# Variants of a nanobody against an HPt domain-containing protein

The target was an HPt domain-containing protein from Cytophagales, possibly a single domain of it.

Target sequence: MYQLISPQTIIQYFGDDDKEMLQEMVQIILDTNLNDLKHLHPHYEEKDFSSIKKKCHKAKPSMSYVGAVETRKLLEKIESDLENSRPTYEVLLEHIHIIDKELKHFLDNL

Starting nanobody (VHH) binder, numbered sequentially along the chain: QVQLVESGGGLVQPGGSLRLSCAASGFMHGIYGMNWVRQPPGKGLEWVSGIGIWGDFTTYADSVEGRFTIIRDNDKKMVYLQMTSLKTEDTAVYYCARETSVGPSEDLDDLSVEGQGTQVTVSS

In silico complex, binder last:
Amino acid sequence: MYQLISPQTIIQYFGDDDKEMLQEMVQIILDTNLNDLKHLHPHYEEKDFSSIKKKCHKAKPSMSYVGAVETRKLLEKIESDLENSRPTYEVLLEHIHIIDKELKHFLDNL
Amino acid sequence: QVQLVESGGGLVQPGGSLRLSCAASGFMHGIYGMNWVRQPPGKGLEWVSGIGIWGDFTTYADSVEGRFTIIRDNDKKMVYLQMTSLKTEDTAVYYCARETSVGPSEDLDDLSVEGQGTQVTVSS
């Protein structure tokens, strides 16, 4: 059971006939976007909102491609009010940990 | 090995138009975001535009928004930059660049410039 991602959306974008492509795409998202988003606390501590904005913006297409619509909405909310976004980031971080597990489960069941 | 080959540059007058092309090979083109960056004479690289894997997440530098359009054709492994209303400050060598993830980043540190580039000169 998937709470945040949609395997149907992933398959709709990428098809189901090239498992190597699916594996590589998912691994890229795990290694780049999710990894970046797990580590924004130092940027909040330094008030480096430019870095926060860039990393959230970069992750939005990835969230759309995996069907994580609610997570994409959190990214948009953070971008709309960077200076007050710390509480929204804590919710996003919970999503990111769930998505990380769900994408790994998706890879295991290819 | 990753190869990016830019073409379509040339000499145009202010207000003119050009379409740049980028032919990609040596990687799974359809799962990477793609970008255009440029290097003006005597300056460093600056990011111009980016596009997500399905052509759906386009972004532009403020200086080119409304004048440039980024397009991709995944079947042909091509990325294009349609430039209109060209200005003298658009003079640069233009490079296409592969992203490290599925969407554009606007961050030069996340981009790989592999090709020779194509010269665009905008002059009276």
């Amino acid at each position: 059971m998937y709470q945040l991602i949609s395997p149907q959306t992933i398959i709709q974008y990428f098809g189901d006939d090239d498992k190597e492509m699916l594996q590589e795409m998912v691994q890229i998202i795990l290694d780049t976007n999710l990894n970046d988003l797990k580590h924004l606390h130092p940027h909040y501590e330094e008030k480096d909102f430019s870095s926060i904005k860039k990393k959230c913006h970069k992750a939005k297409p990835s969230m759309s491609y995996v069907g994580a619509v609610e997570t994409r909405k959190l990214l948009e909310k953070i971008e709309s009010d960077l200076e007050n976004s710390r509480p929204t980031y804590e919710v996003l971080l919970e999503h990111i940990h769930i998505i990380d597990k769900e994408l790994k489960h998706f890879l295991d069941n290819l | 090995q990753v190869q990016l080959v830019e073409s379509g540059g040339g000499l145009v007058q202010p207000g003119g138009s050009l379409r740049l092309s980028c032919a990609a090979s040596g990687f799974m083109h359809g799962i990477y975001g793609m970008n255009w960056v440029r290097q003006p004479p005597g300056k460093g690289l600056e990011w111009v535009s980016g596009i997500g894997i399905w052509g759906d997440f386009t972004t532009y530098a403020d200086s080119v928004e409304g004048r440039f359009t980024i397009i991709r054709d995944n079947d042909k492994k091509m990325v294009y930059l349609q430039m209109t209303s060209l200005k003298t400050e658009d003079t640069a060598v233009y490079y296409c660049a592969r992203e490290t993830s599925v969407g554009p980043s606007e961050d030069l540190d996340d981009l790989s410039v592999e090709g020779q580039g194509t010269q665009v000169t905008v002059s009276s």

All structures and changes in binding described here were predicted by computation, and none was measured in the laboratory.

1. The mutation T59N was made in the starting design, which served as the baseline until a variant outranked it. Binder Thr59 only grazed target His57. With T59N, the predicted affinity stayed about where it was, and the mutation was not kept. Asn59 formed a hydrogen bond to the histidine, while binder Ser105 lost its packing against target Lys58. The new bond may have been worth little more than the bonds to water that it replaced.

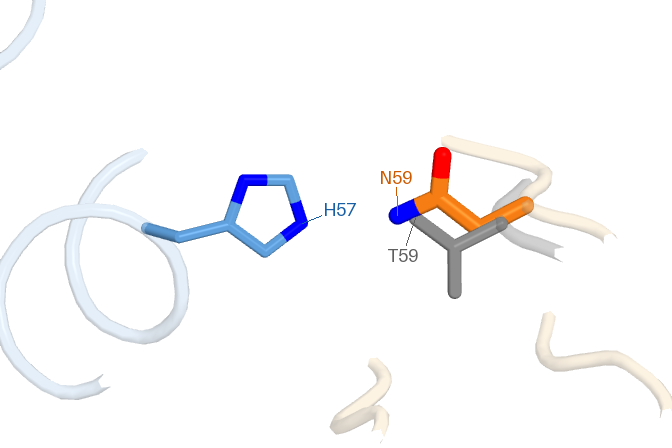
T59N beside target His57, with the old side chain in gray, the new one in orange and the target residue in blue. The close-ups each come from a single predicted structure, whose polar contacts are dashed; the description keeps to bonds found in a majority of the models.

2. T59L and S105R were tried together. Binder Thr59 lay at the edge of target His57, and binder Ser105 rested against target Lys58. The variant was predicted to engage the target less strongly than the baseline did, and was set aside. It could not be placed reliably on the target, so its contacts were unknown. An arginine near the target lysine could have brought charge repulsion, but neither mutation was tested alone.

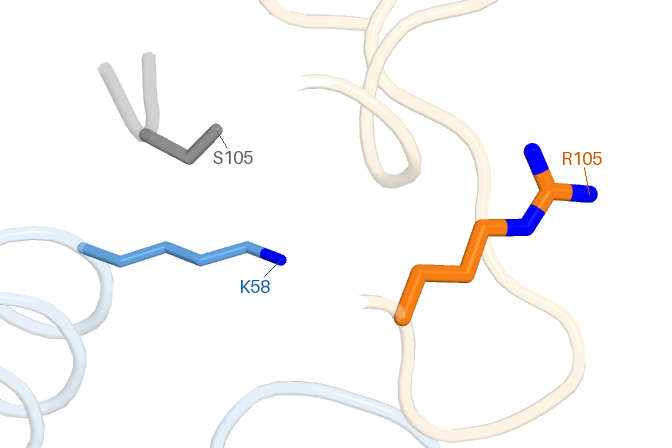
S105R near target Lys58, with the variant laid onto the baseline's pose.

3. Y32M was paired with E106F. Binder Tyr32 hydrogen-bonded to target Glu24 and packed against target Ile28, while binder Glu106 hydrogen-bonded to target His57. The double mutant was modelled as about equal to the baseline in binding, and the baseline stood. Met32 lay against target Met25 and Ile28, and Phe106 against target Lys54 and His57. Nearby, binder His29 reached target Met21, but binder Met28 and Ile31 gave up some packing. New nonpolar contact may have roughly offset what was lost.

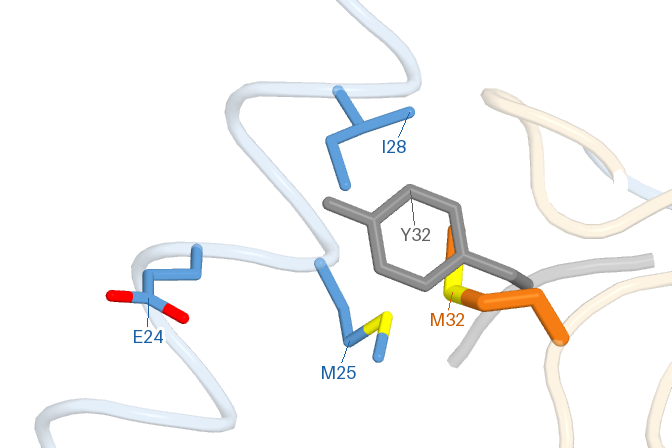
Y32M with target Glu24, Met25 and Ile28.

4. V102L lengthened a binder side chain that sat among target Ile29, Ser62 and Tyr65. The prediction pointed to a possible gain in affinity, and the variant became the baseline. Leu102 kept those neighbors and also reached target Met25, although binder Ser101 lost its hydrogen bonds to target Thr32 and Asn33. The extra carbon probably filled this largely hydrophobic space between the target's helices more completely, outweighing the polar losses.

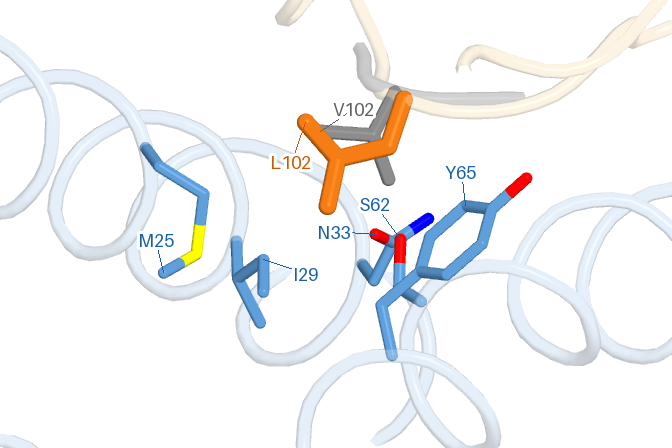
V102L among target Met25, Ile29, Asn33, Ser62 and Tyr65.

5. S101H and L102I altered adjacent binder residues. Ser101 now only brushed target Ile28, Thr32, Asn33 and Lys58, whereas Leu102 was seated against target Met25, Ile29, Ser62 and Tyr65. With these mutations, the computed affinity fell, and the baseline was retained. No dependable bound structure emerged to explain the result. Isoleucine branches closer to the backbone than leucine, and histidine is much larger than serine, so either could have disturbed the fit of the loop.

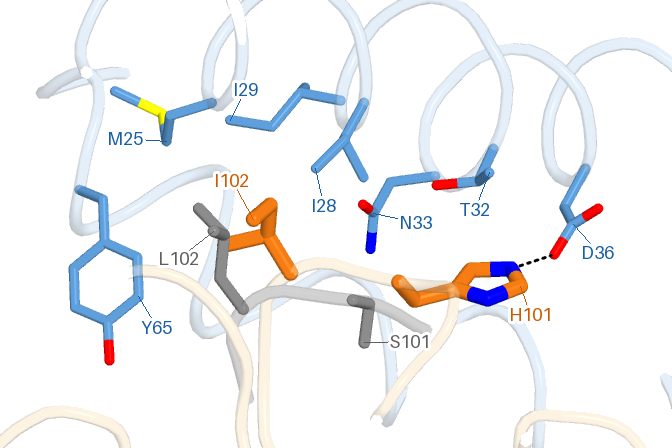
L102I and S101H with target Met25, Ile28, Ile29, Thr32, Asn33, Asp36 and Tyr65.

6. S101Y and G103V changed the residues flanking binder Leu102. Ser101 had the same faint contacts as before, and Gly103 just reached target Pro61. This variant was expected to bind less strongly than the baseline, and neither mutation was carried forward. Its position on the target was too uncertain for contacts to be assigned. The added bulk may have crowded the loop, or the loop may have needed the backbone freedom of glycine.

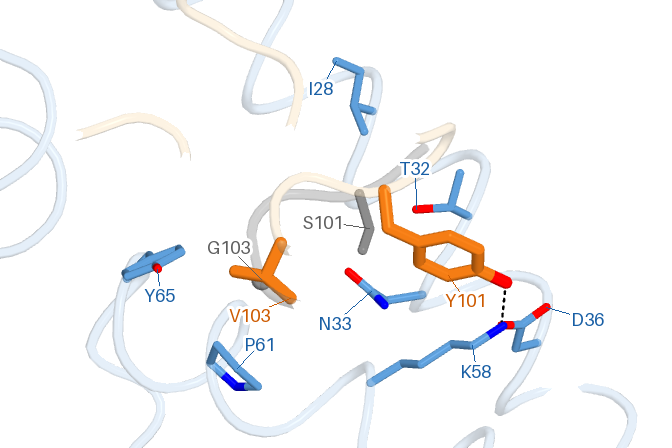
S101Y and G103V with target Ile28, Thr32, Asn33, Asp36, Lys58, Pro61 and Tyr65.

7. G52S was combined with E99D. Binder Gly52 made only glancing contact with target Tyr65, and binder Glu99 had no consistent partner on the target. The variant was predicted to be a far stronger binder and became the baseline, carrying both mutations alongside V102L. Ser52 hydrogen-bonded to target Tyr65, and Asp99 formed a salt bridge with target Lys58. Binder Ser101 and Leu102 gained packing against target Thr32 and Ile28, respectively, while binder Trp54 and Phe57 drew away from target Phe14 and Tyr65. Short polar side chains have little flexibility to lose on binding, which may have made the new bonds especially favorable. The share due to each mutation was not resolved.

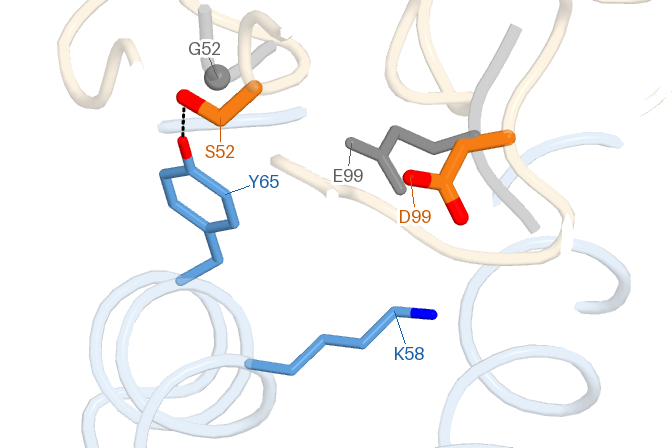
G52S and E99D with target Lys58 and Tyr65.

8. I31Y put an aromatic ring in place of binder Ile31, which nestled against Met21, Glu24, Met25 and Ile28 along a target helix. The calculation flagged a possible large loss of affinity, and the isoleucine was kept. Tyr31 touched the same residues except target Ile28. Binder Met28 also lost its packing against target Glu20 and Met21, and binder Tyr32 its hydrogen bond to target Glu24. The ring seemed a poor match for a site suited to a compact aliphatic group, and it probably displaced its neighbors.

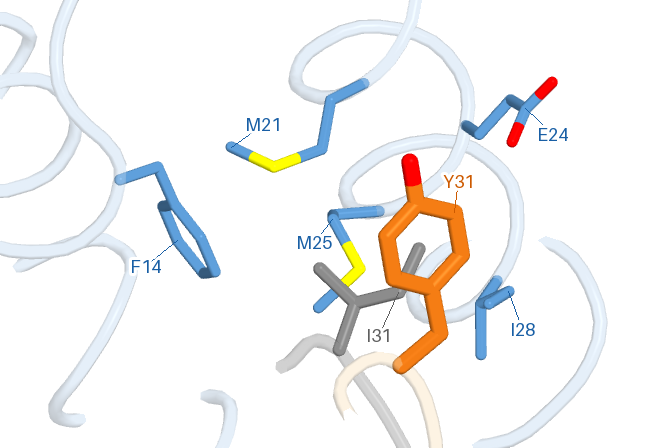
I31Y with target Phe14, Met21, Glu24, Met25 and Ile28.

9. I31H placed a smaller, more polar ring at the same binder position, where isoleucine touched target Met21, Glu24, Met25 and Ile28. With I31H, the modelled affinity fell sharply, leaving the baseline unchanged. Of that patch, His31 held only target Met25, and binder Met28 and Tyr32 again lost contacts. Binder Ser101 regained its hydrogen bonds to target Thr32 and Asn33, evidently without making up the difference. As with tyrosine, a flat ring with a polar group appeared unable to reproduce the hydrophobic fit of isoleucine.

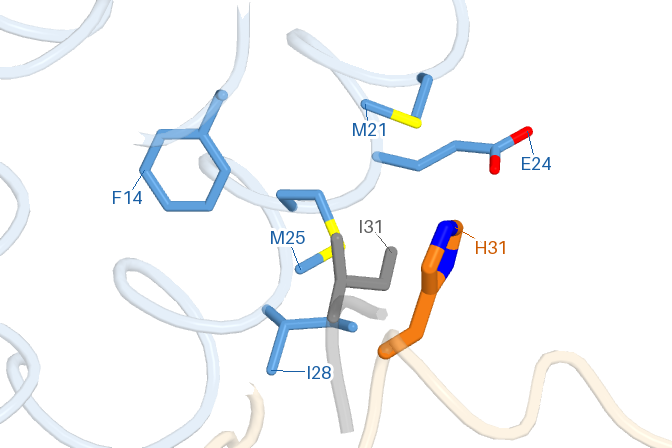
I31H with target Phe14, Met21, Glu24, Met25 and Ile28.

10. I31D and F57E introduced acids at separate parts of the interface. Binder Ile31 covered the patch around target Met21 and Met25, and binder Phe57 leaned on target Pro61 and Arg72. The variant was predicted to engage the target far less strongly than the baseline did, and was dropped. Glu57 stayed against the proline and formed a salt bridge with the arginine, but Asp31 scarcely reached target Met25. Binder Met28 and Ile53 lost packing as well. Given the preceding trials, a charge on the hydrophobic patch was a plausible cause, although a cost from F57E could not be excluded.

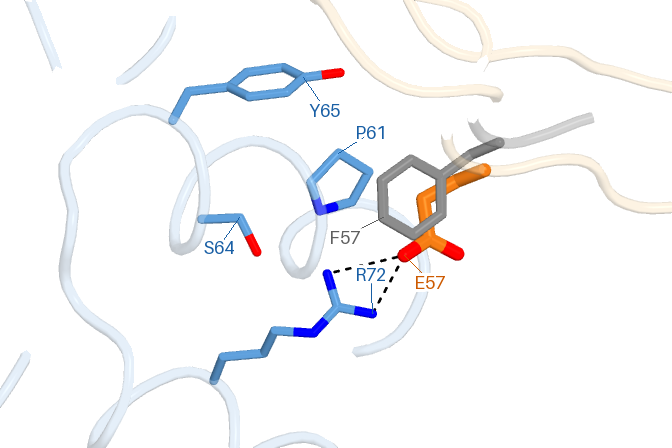
F57E with target Pro61, Ser64, Tyr65 and Arg72.

11. I31K was tried with G103I. The patch beneath binder Ile31 included the acidic target Glu24, and binder Gly103 lay just within reach of target Lys58 and Pro61. The pair gave a far weaker binder in the prediction and was not adopted. Lys31 packed against target Met21 and Met25 and made a salt bridge with Glu24, while Ile103 met target Lys58, Pro61 and Tyr65. Like the other replacements of Ile31, however, lysine lost target Ile28 and was accompanied by reduced packing at binder Met28. Charge pairing apparently could not replace the hydrophobic fit, though removing the glycine may also have contributed.

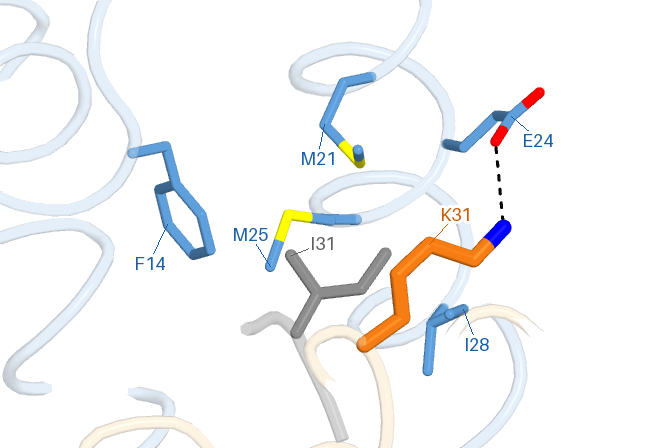
I31K with target Phe14, Met21, Glu24, Met25 and Ile28.

12. S101E and S105G replaced binder Ser101, which rested on target Thr32, and binder Ser105, which skimmed target Lys58. The prediction suggested little or no change in affinity, so the baseline remained. Glu101 kept the threonine contact and added a hydrogen bond to target Asn33 and a salt bridge with target Lys58, but it also came close to the negative charge of target Asp36. Gly105 stayed marginal, and binder Tyr32 lost its bond to target Glu24. Repulsion and the cost of stripping water from a carboxylate may have cancelled the gains.

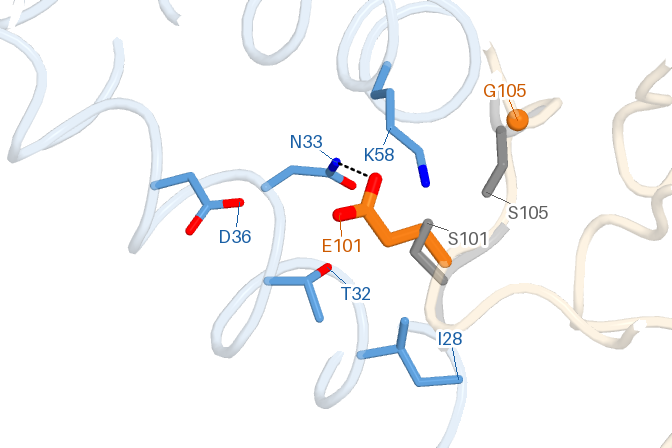
S101E and S105G with target Ile28, Thr32, Asn33, Asp36 and Lys58.

13. S101H and L102I were tried again, now on the baseline containing Ser52 and Asp99. Here binder Ser101 touched target Thr32, and binder Leu102 touched target Ile28, Ile29, Ser62 and Tyr65. With the pair, the predicted affinity dropped steeply, and both mutations were discarded. His101 spread over target Thr32, Asn33 and Lys58 and hydrogen-bonded to Asp36. Ile102 kept the leucine's partners, added target Met25 and made a backbone hydrogen bond to target Asn33. Binder Tyr32 lost its bond to target Glu24, but that had also happened in trial 12 without a net penalty. The contacts therefore did not explain the result, and strain in the loop was only a possibility.

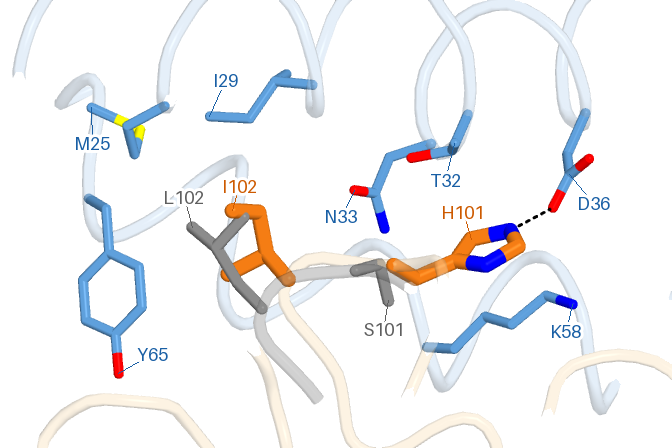
L102I and S101H with target Met25, Ile29, Thr32, Asn33, Asp36, Lys58 and Tyr65.

14. F57M was combined with P104A. Binder Phe57 lay against target Pro61 and Arg72, and binder Pro104 lightly touched target Lys58 and Pro61. The variant was computed to engage the target more strongly than the baseline did, and took its place. Met57 left the arginine and settled along target His57, Lys60 and Pro61. Ala104 only grazed target His57 and Lys58, while binder Glu106 gained packing against that histidine. The flexible methionine may have found a better seat, or removal of the proline may have let its loop relax.

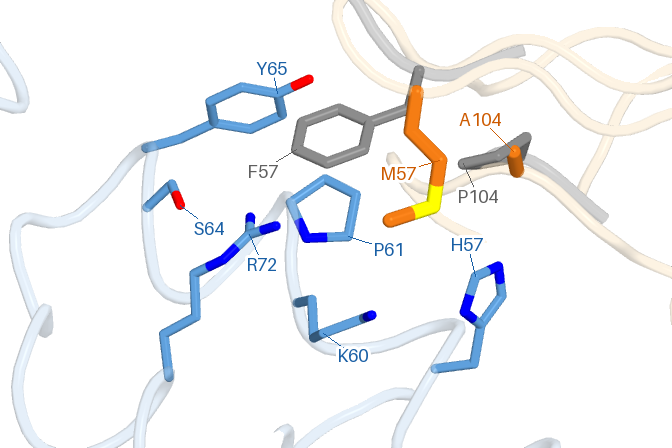
F57M and P104A with target His57, Lys60, Pro61, Ser64, Tyr65 and Arg72.

15. H29F was paired with M57F, which restored the earlier phenylalanine. Binder His29 had no lasting contact with the target, and binder Met57 lay along target His57, Lys60 and Pro61. The variant was modelled as a stronger binder and became the baseline. Phe57 now packed against target Lys60, Pro61 and Ser64, while Phe29 found no regular partner on the target. Binder Thr59 gained packing against target His57, and binder Thr100 a hydrogen bond to target Lys58, as binder Ser101, Ser105 and Glu106 lost contacts. Phe29 may have acted indirectly through the shape of its loop, but the mutations were not separated. The result also showed that methionine at position 57 was not essential to the improved ranking.

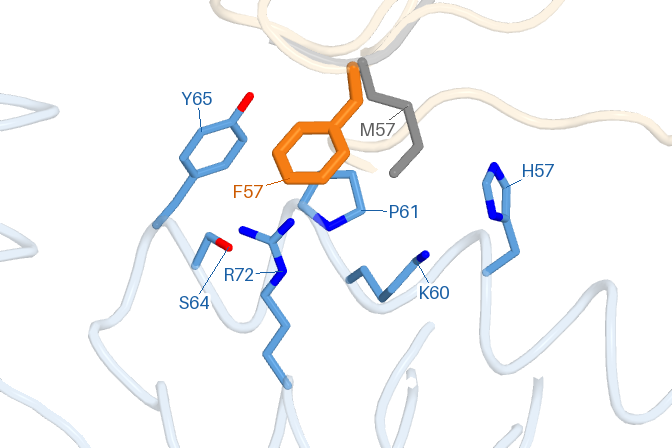
M57F with target His57, Lys60, Pro61, Ser64, Tyr65 and Arg72.

16. S105L enlarged binder Ser105, which was only in slight contact with target Lys58. The prediction signalled a possible loss of affinity, and the serine was retained. Leu105 packed against the lysine, and binder Asp107 reached target Lys54. Elsewhere, binder Trp54 lost its backbone hydrogen bond to target Tyr65, and binder Phe57 lost contact with target Ser64. Bulk at this polar edge may have shifted the binder away from more useful contacts.

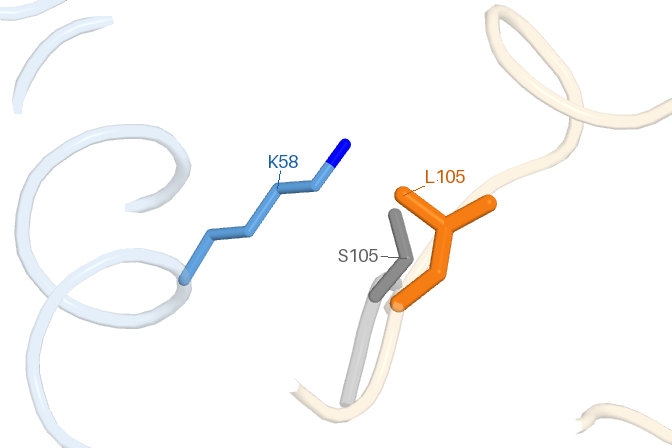
S105L beside target Lys58.

The highest-ranked design of the series was the variant from trial 15. It differed from the start by H29F, G52S, E99D, V102L and P104A, ranked far above it in predicted binding, and had a confidently modelled interface.

Final sequence: QVQLVESGGGLVQPGGSLRLSCAASGFMFGIYGMNWVRQPPGKGLEWVSGISIWGDFTTYADSVEGRFTIIRDNDKKMVYLQMTSLKTEDTAVYYCARDTSLGASEDLDDLSVEGQGTQVTVSS

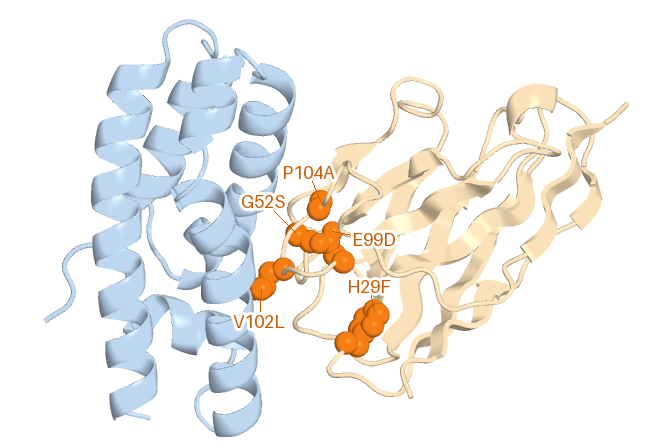
The whole final complex, with the target in pale blue, the binder in pale orange and the side chains that differ from the start as orange spheres.

Against this target, the predictions most clearly favored well-fitted aliphatic side chains at binder positions 31 and 102. Ile31 covered target Met21, Glu24, Met25 and Ile28, flanked by binder Met28 and Tyr32. Leu102 joined that patch to target Ile29 and Tyr65 and was preferred to valine. Binder Ile53 and Trp54 extended the nonpolar surface over target Tyr13, Phe14 and Tyr65, and either phenylalanine or methionine at binder position 57 could cover target Pro61.

The favored polar contacts came from short side chains: binder Ser52 and Asp56 hydrogen-bonded to target Tyr65, while binder Asp99, Thr100 and Asp110 engaged target Lys58. Binder Phe29 and Ala104 belonged to favored pairs of mutations but made little or no direct contact, and their individual value remained uncertain.

Above all, the predictions argued against rings or charges at binder position 31, even where a salt bridge formed. They also disfavored bulk at position 105. On the weaker evidence of paired mutations, they counselled against rings at 101, isoleucine at 102 and branched residues in place of Gly103. Added contacts alone were a poor guide to predicted affinity, and the favored designs gained theirs while keeping the central hydrophobic fit.